Client: A tryptophan on a helix marks this site on an OmpR/PhoB-type domain-containing protein from Dysgonomonadaceae.

The target: MLFAYLLTKKYGIRRNTIVRHRNGTWNIGYTFFNPVSGKLRCEEKTVSLPAQQLKIFQWLLEDENHRIEKIVLQETFWAGSFTGYNSMTGSINRLRNYLNEVGCDFTVSTEKGSDWYELVVKEK

The starting nanobody: QVQLQESGGGLVQAGGSLRLSCAVSGITYDRFAVYWYRQAPGKQRELVAIILSMGSPFYADSAKGRFTISRDNTKNTVYLQMDNLKPEDTAVYYCNAKYRRRRYWGQGTQVTVSS

In silico complex, binder last:
Amino acid sequence: MLFAYLLTKKYGIRRNTIVRHRNGTWNIGYTFFNPVSGKLRCEEKTVSLPAQQLKIFQWLLEDENHRIEKIVLQETFWAGSFTGYNSMTGSINRLRNYLNEVGCDFTVSTEKGSDWYELVVKEK
Amino acid sequence: QVQLQESGGGLVQAGGSLRLSCAVSGITYDRFAVYWYRQAPGKQRELVAIILSMGSPFYADSAKGRFTISRDNTKNTVYLQMDNLKPEDTAVYYCNAKYRRRRYWGQGTQVTVSS
């Protein structure tokens, strides 16, 4: 409560907001992210994203809708691979696990039949 | 109104370099993502590189270590520097801009790499 209260009071940061700071760092809800270091921090927890998950997370954040087209993601990292779809889903699952480990209120969602992965706030 | 113009293609020997340009007009006071695609005869169009609206670059495996995407915001132009070119890089290269949920395509520029 006090941690969240101070962030909201001073910076307008809420559980469901994505904020980009002038120095290029982010708050994804109450989770702080530095794209240069690849580190996520929430309260006393810190998680470092490996290079691929870091790139995917930056892409999700920088997109105006916080989405990546599945075909474009597959083409970017797994072009020509017979197992590319499975590698893509595995990589997204790893990103989800890092976000969950740091206690981030956001996750990477997709819907059956959709062409997108999307960064969304988790239901409570 | 949004228009893309590719340039810089041509004939080059294997091992050589080319710099492609994608000049974007019709977007003012805003940032946009640019995608480079290529299509060789008889093949499907494939992604080569992306520069996101805030400047983060991404590369397909075929381009990693050889190609560099960059942007010059003062000229509203995105570049694809292609080094150590191989005959398999021969294709028409297209730029594509993503802006306000729409995609815009250029006409393409031919790159031919001879052995």
């Amino acid at each position: 409560m006090l941690f969240a209260y101070l962030l909201t009071k001073k910076y307008g940061i809420r559980r469901n907001t994505i904020v980009r700071h002038r120095n290029g760092t982010w708050n994804i809800g109450y989770t702080f992210f530095n794209p240069v270091s690849g580190k996520l921090r929430c309260e006393e927890k810190t998680v470092s994203l490996p290079a691929q998950q870091l790139k995917i997370f930056q892409w999700l954040l920088e997109d105006e809708n916080h989405r990546i087209e599945k075909i474009v993601l597959q083409e970017t990292f797994w072009a020509g691979s017979f197992t590319g779809y499975n590698s893509m889903t595995g990589s997204i699952n790893r990103l989800r696990n890092y976000l969950n480990e740091v206690g981030c209120d956001f996750t990477v969602s997709t819907e059956k039949g959709s062409d997108w992965y999307e960064l969304v706030v988790k239901e409570k | 109104q949004v228009q893309l113009q590719e340039s810089g293609g041509g004939l080059v020997q294997a091992g050589g370099s080319l710099r492609l340009s994608c000049a974007v007009s019709g977007i003012t006071y805003d940032r946009f993502a640019v995608y480079w695609y290529r299509q060789a005869p008889g093949k499907q169009r494939e992604l080569v590189a992306i520069i996101l609206s805030m400047g983060s670059p991404f590369y397909a495996d075929s381009a990693k270590g050889r190609f560099t995407i960059s942007r010059d915001n003062t000229k509203n132009t995105v570049y694809l520097q292609m080094d150590n070119l191989k005959p398999e890089d021969t294709a028409v290269y297209y730029c594509n801009a993503k802006y306000r949920r729409r995609r815009y395509w250029g006409q393409g520029t031919q790159v031919t790499v001879s052995s």

Consultant: That is target Trp59, near the acidic Glu62, Asp63 and Glu64. None of these binders has been made or assayed; structures and outcomes alike are predictions. Numbering is sequential, not an antibody scheme. Replaced residues are the binder's, and their contact partners are the target's. Each design builds on the best so far, the reference.

Client: In CDR2, Leu52 rests against target Trp59 and Glu62, and Phe58 against Lys55, Trp59 and Thr76. Does L52Y with F58V weaken binding, as my colleague thinks?

Consultant: Yes, predicted binding falls sharply. No reliable pose emerges, so poor fit around Trp59 is only a guess.

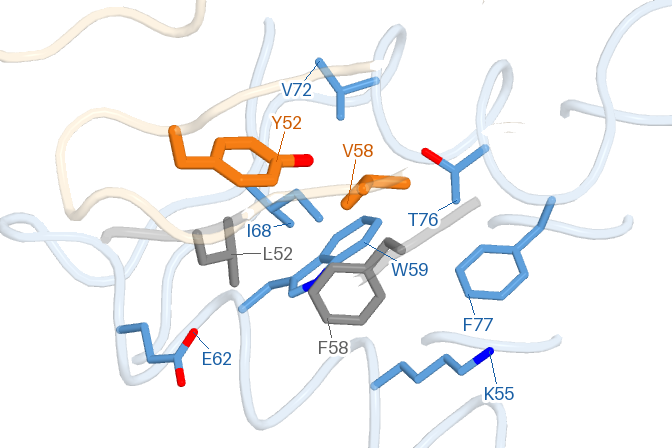
L52Y and F58V near target Trp59, with old side chains gray, new ones orange and target residues blue. In every panel, a dashed line is a polar contact in that particular model; the discussion ignores those that don't recur across predictions.

Client: Ser56 hydrogen-bonds to target Glu62, while binder Tyr59 grazes Thr76. Gain, loss or no change from S56G with Y59E?

Consultant: A predicted loss, with uncertain placement. Removing serine's hydroxyl may contribute.

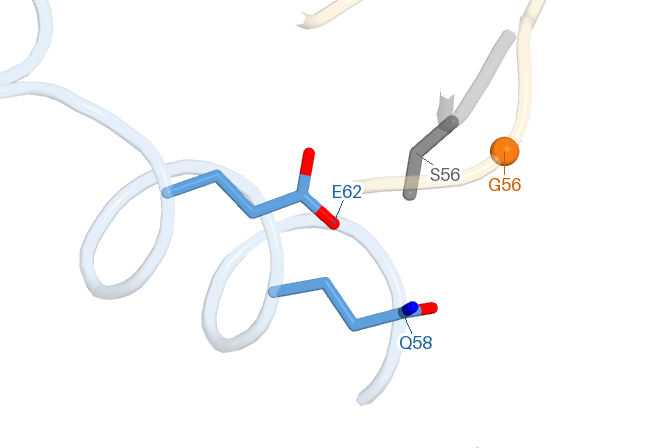
S56G overlaid on the reference pose, beside target Gln58 and Glu62.

Client: Phe58 lies against target Trp59, and CDR3's Lys98 forms a salt bridge with Asp63. What would you anticipate from F58R with K98Y?

Consultant: A steep computed decline. The pose is unresolved, but losing both a packing ring and a charge pair could explain it.

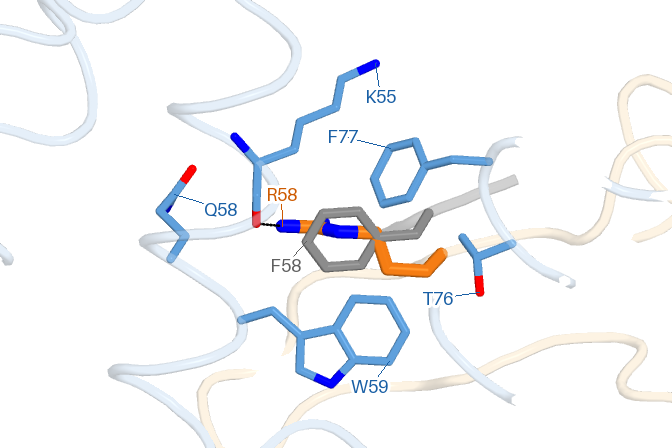
F58R near target Lys55, Trp59 and Thr76.

Client: Leu52 contacts target Trp59 and Glu62; Arg101's backbone hydrogen-bonds to Glu64. Is binding gained or reduced with L52G and R101S?

Consultant: Reduced, in the prediction, with no dependable pose. Glycine may leave a gap beside Trp59.

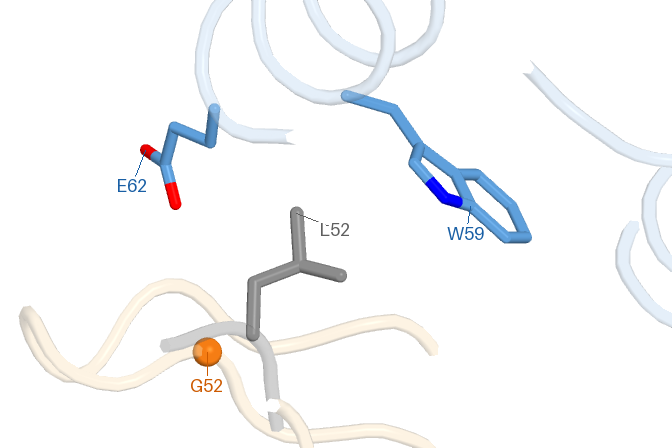
L52G overlaid on the reference pose, beside target Trp59 and Glu62.

Client: In CDR2, Ser53 skims target Glu62, and Met54 touches Arg20, Trp26 and Glu62. Do S53R and M54Y make a weaker binder?

Consultant: No, a much stronger one is predicted, and it becomes the reference. Arg53 hydrogen-bonds to Glu62's backbone and leans on Glu64. Tyr54 keeps methionine's partners, and its backbone bonds to Glu62. A cation near acids and a ring against Trp26 may both help.

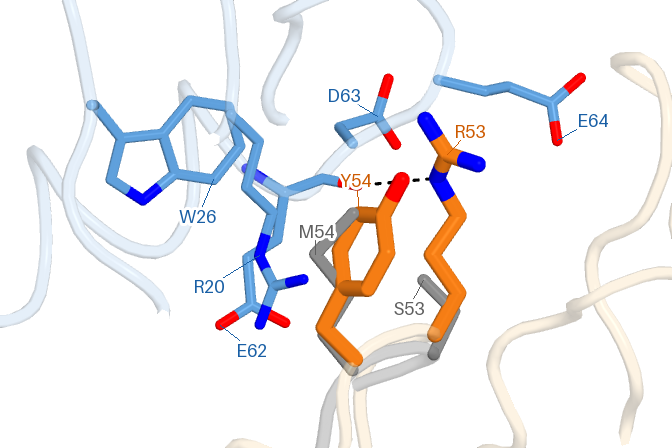
S53R and M54Y among target Arg20, Trp26, Glu62 and Glu64.

Client: Tyr54 holds those contacts; in CDR3, Tyr99 brushes target Glu64 and Arg100's backbone bonds to it. Are Y54F, Y99N and R100E bad news?

Consultant: Yes, predicted binding drops. The contacts persist, but Glu100 now presses against Glu64, suggesting charge repulsion.

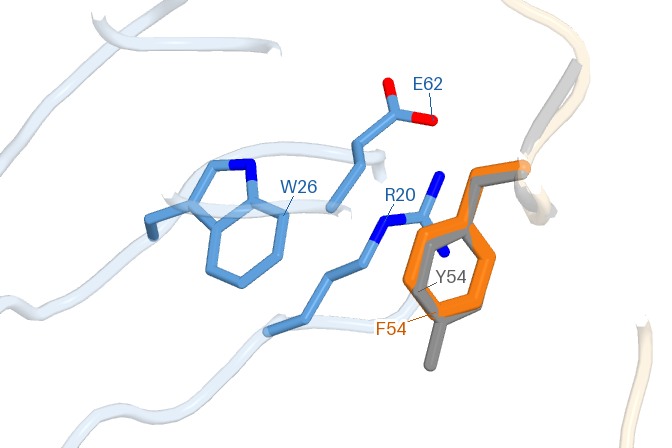
Y54F beside target Arg20, Trp26 and Glu62.

Client: Tyr54 meets target Arg20, Trp26 and Glu62, while Arg101 sits near the like-charged Arg67. My colleague expects poorer binding from Y54T with R101S. Do you?

Consultant: Yes, far poorer as modelled. Ser101 bonds to Glu64 and Asn65, but Thr54 reaches only Glu62. Abandoning Arg20 and Trp26 is the likely cost.

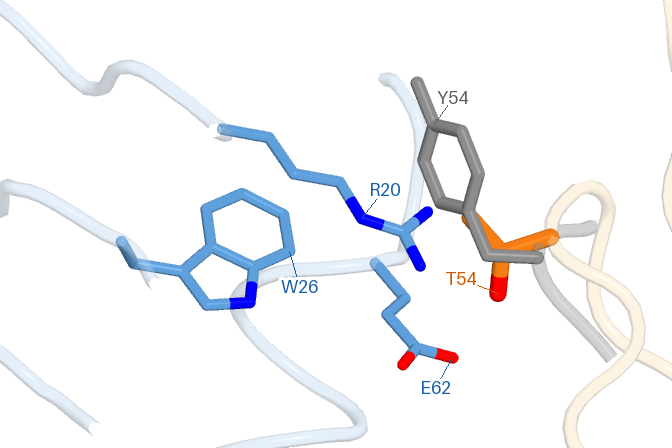
Y54T beside target Arg20, Trp26 and Glu62.

Client: Phe58 covers target Lys55 and Trp59; Arg100's backbone bonds to Glu64. Gain, loss or no change from F58S with R100H?

Consultant: A computed loss. His100 adds a hydrogen bond to Glu64, but Ser58 merely grazes Thr76, so the missing ring probably outweighs it.

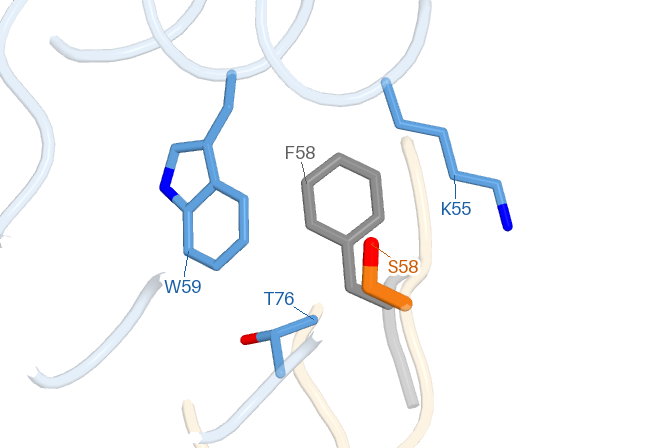
F58S near target Lys55, Trp59 and Thr76.

Client: CDR1's Tyr29 has no steady partner, Phe58 covers target Lys55 and Trp59, and CDR3's Arg103 pairs with Glu69. What would you expect from Y29T, F58Y and R103Y?

Consultant: A predicted improvement, giving a new reference. Tyr58 hydrogen-bonds to the backbone of Lys55 and Trp59 and nestles against both, plus Thr76 and Phe77. Thr29 stays unengaged, and Tyr103 only brushes Glu69 and Trp116. The hydroxyl at 58 plausibly helps, though this design doesn't isolate it.

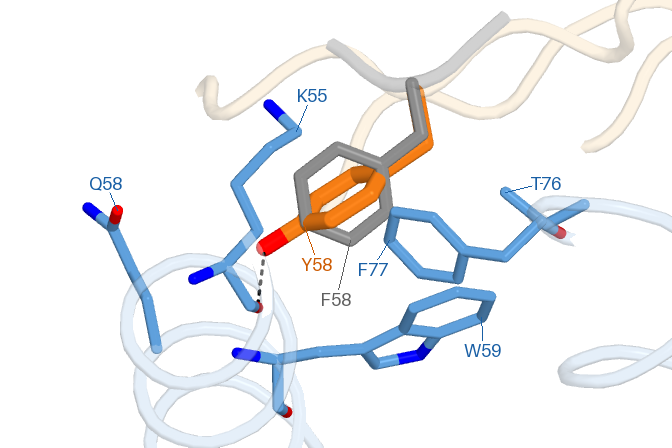
F58Y among target Lys55, Trp59, Thr76 and Phe77.

Client: Tyr58 sits there, Arg53 engages target Glu62 and Glu64, and Tyr99 skims Glu64. Is binding gained or reduced with R53E, Y58S and Y99L?

Consultant: Greatly reduced, by prediction, without a trustworthy pose. An acid facing acids and the lost ring at 58 are both suspects.

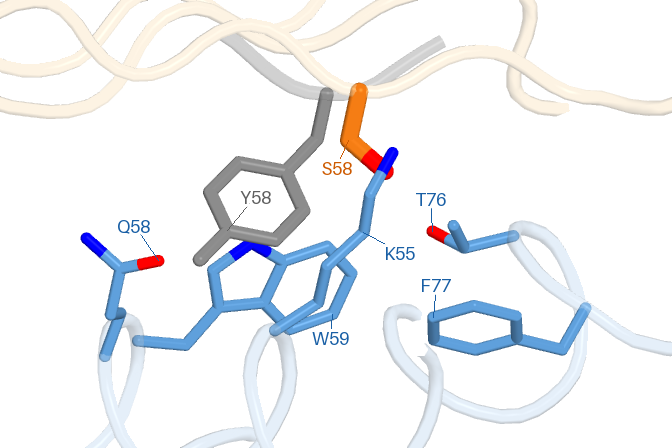
Y58S near target Lys55, Trp59 and Phe77.

Client: CDR1's Tyr35 rests on target Val72, and Arg100's backbone bonds to Glu64. Do Y35W and R100N weaken the binder?

Consultant: Yes, modelled binding is much weaker. Both new residues hardly reach those partners, and binder Arg101 leaves target Asn65, perhaps because CDR3 shifts.

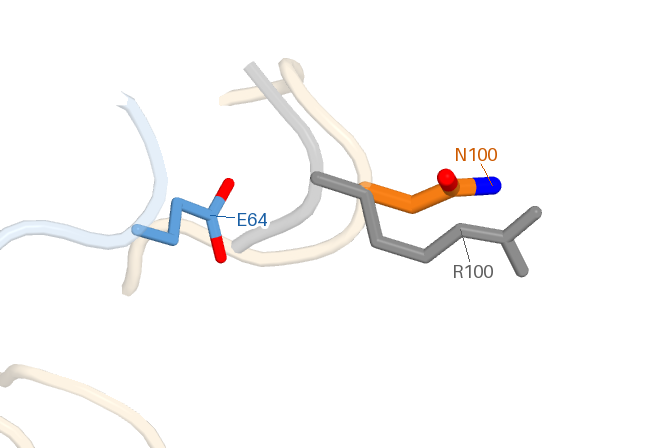
R100N beside target Glu64.

Client: Tyr54 contacts target Arg20, Trp26 and Glu62, and Tyr58 the Trp59 patch. Is Y54G with Y58I bad news?

Consultant: Yes, very bad for predicted binding. Gly54 keeps just the backbone bond to Glu62, Ile58 touches only Trp59, and CDR3 loses its backbone bonds to Glu64. The rings may help seat the whole interface.

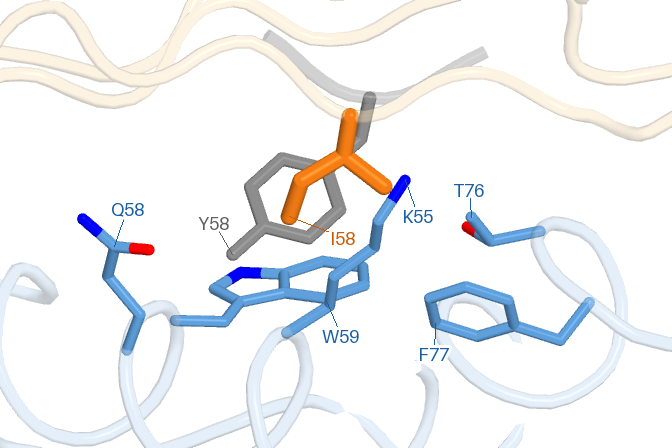
Y58I near target Lys55, Trp59 and Phe77.

Client: CDR2's Ile50 touches target Trp59, and Lys98 pairs with Asp63. Gain, loss or no change from I50T with K98L?

Consultant: A predicted loss. Thr50 still meets Trp59, but Leu98 only skims Asp63 and Glu64. Binder Tyr103 gains packing with Trp116, while binder Leu47 loses Thr76. The broken salt bridge is a plausible cause.

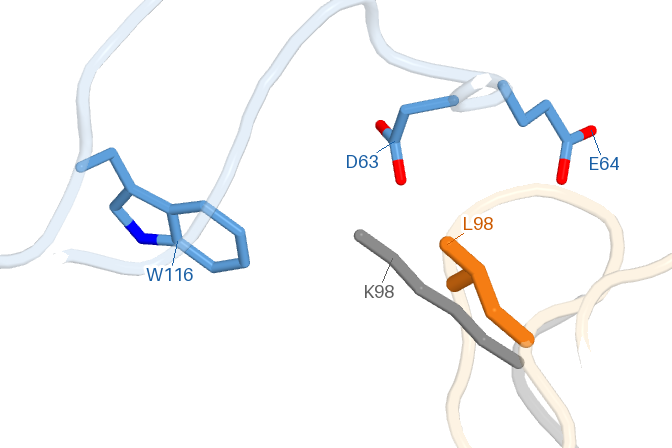
K98L near target Asp63, Glu64 and Trp116.

Client: Tyr99 brushes target Glu64. Arg101 bonds to it through the backbone, touches Asn65 and lies near Arg67. What do you anticipate from Y99W with R101S?

Consultant: A computed improvement, and both enter the reference. Trp99 still only brushes Glu64; Ser101 keeps the backbone bond and hydrogen-bonds to Asn65. That bond and reduced repulsion from Arg67 may help, with other replacements presumably masking any benefit in earlier R101S designs.

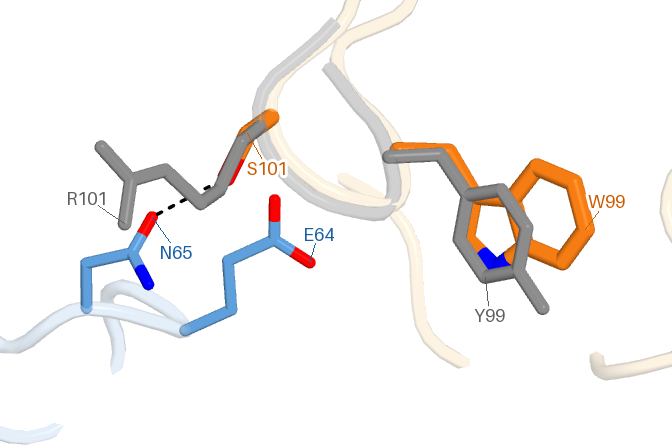
Y99W and R101S beside target Glu64 and Asn65.

Client: Leu52 contacts target Trp59 and Glu62; Arg100 and Ser101 bond to Glu64, the serine also to Asn65. Is binding gained or reduced with L52A, R100Y and S101T?

Consultant: Sharply reduced, as modelled. Ala52 loses Trp59, Tyr100 keeps its backbone bond, and Thr101 merely grazes Asn65. Binder Tyr54, Pro57 and Tyr58 also shed contacts, suggesting CDR2 loosens.

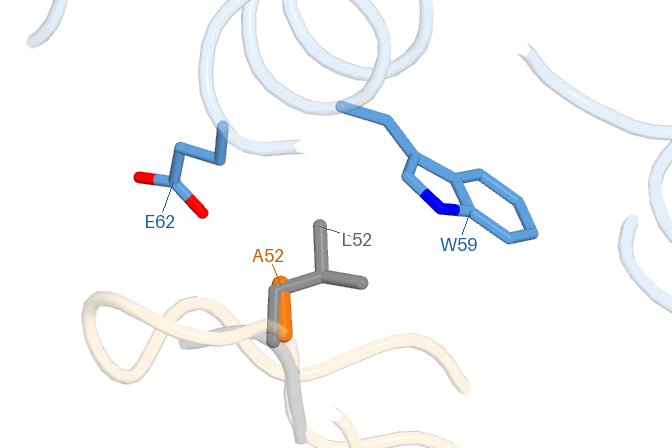
L52A beside target Trp59 and Glu62.

Client: Tyr58 bonds to the target backbone at Lys55 and Trp59, and Arg100 to Glu64. Do Y58F and R100I make a weaker binder?

Consultant: Yes, a far weaker one is predicted. Ile100 retains its backbone bond, but Phe58 keeps only packing against Lys55 and Trp59, and binder Pro57 loses its bond to Lys55. This again suggests the hydroxyl matters, though Arg100's charge may too.

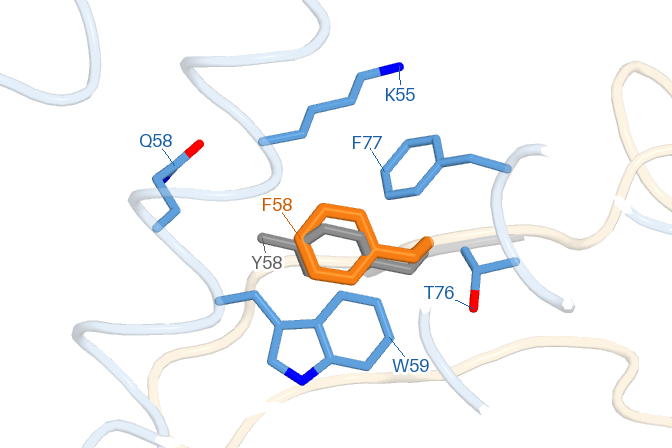
Y58F near target Lys55, Trp59 and Phe77.

Client: Ile50 and Tyr58 both touch target Trp59, and Trp99 skims Glu64. Are I50Q, Y58R and W99L bad news?

Consultant: Yes, expected binding plunges, and no pose is convincing. Glutamine and arginine probably suit the hydrophobic patch poorly.

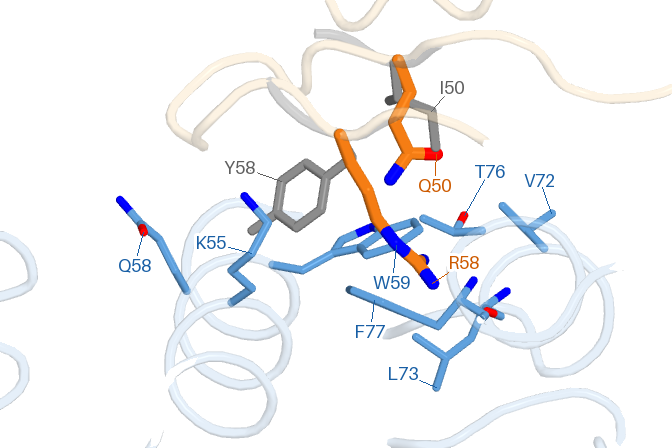
I50Q and Y58R overlaid on the reference pose, near target Trp59, Val72 and Phe77.

Client: Leu52 rests against target Trp59 and Glu62; binder Tyr59 grazes Thr76. My colleague suspects L52K with Y59H binds more poorly. Your opinion?

Consultant: Far more poorly, the predictions say. Placement is uncertain, but burying a charge against Trp59 could be costly even with Glu62 nearby.

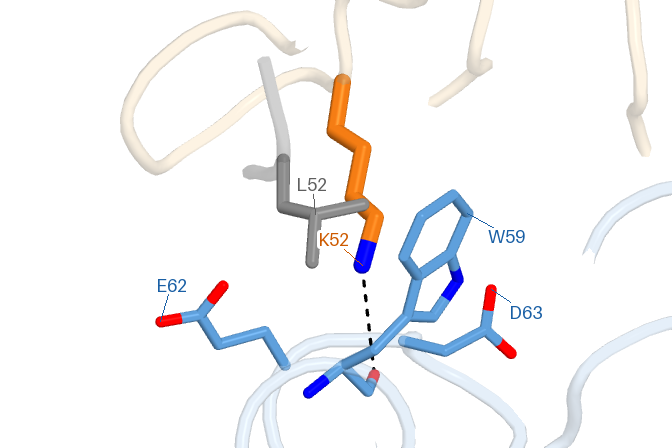
L52K near target Trp59, Glu62 and Asp63.

Client: Tyr54 meets target Arg20, Trp26 and Glu62, Tyr59 grazes Thr76, and Ser101 bonds to Glu64 and Asn65. Gain, loss or no change from Y54E, Y59Q and S101F?

Consultant: A large predicted loss, with no settled pose. Glu54 may repel target Glu62, and Phe101 lacks serine's hydroxyl.

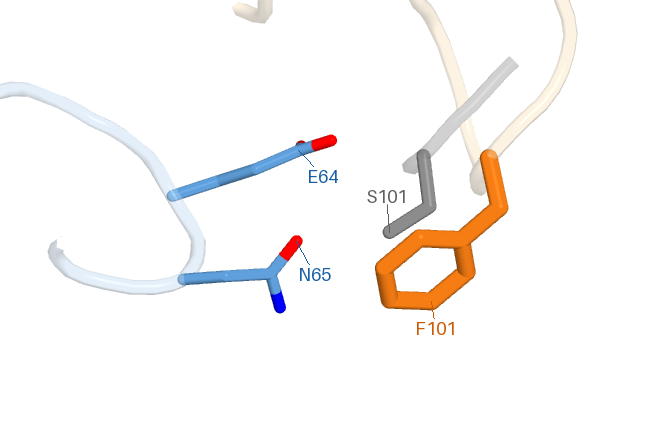
S101F overlaid on the reference pose, beside target Glu64 and Asn65.

Client: Which design comes out best overall?

Consultant: The reference carrying Y29T, S53R, M54Y, F58Y, Y99W, R101S and R103Y. It is predicted to bind far better than the start, with a confidently modelled interface.

Its sequence: QVQLQESGGGLVQAGGSLRLSCAVSGITTDRFAVYWYRQAPGKQRELVAIILRYGSPYYADSAKGRFTISRDNTKNTVYLQMDNLKPEDTAVYYCNAKWRSRYYWGQGTQVTVSS

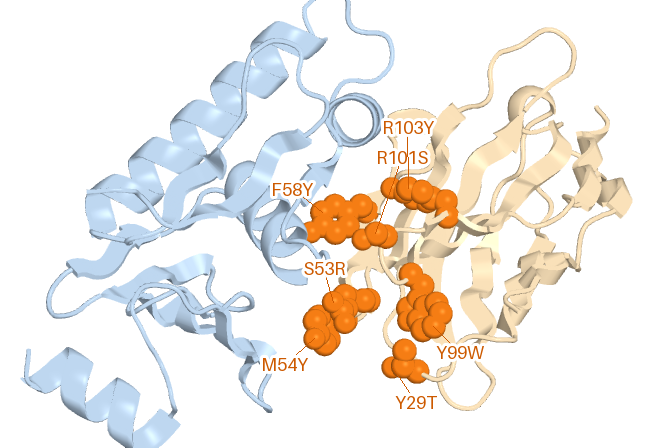
The final complex, with the target pale blue, the binder pale orange and side chains differing from the start as orange spheres.

Client: So what does this target want from a binder?

Consultant: The predictions favor hydrophobic CDR2 packing around target Trp59: aliphatic Ile50 and Leu52, plus Tyr58, whose hydroxyl reaches the target backbone. They also favor an aromatic ring at binder position 54, against target Arg20 and Trp26. Binder Tyr35 and framework Leu47 extend the packing to target Val72, Glu75 and Thr76.

Along the target's acidic stretch, they favor positive binder residues at 53, 98 and 100, with small hydrogen-bonding serines at 56 and 101 reaching Glu62 and Asn65 respectively. They disfavor shrinking or charging binder positions 52, 54 and 58, placing acids at 53 or 100, and perhaps a positive charge at 101, near target Arg67. Since every design combines replacements, each single-position preference remains an inference.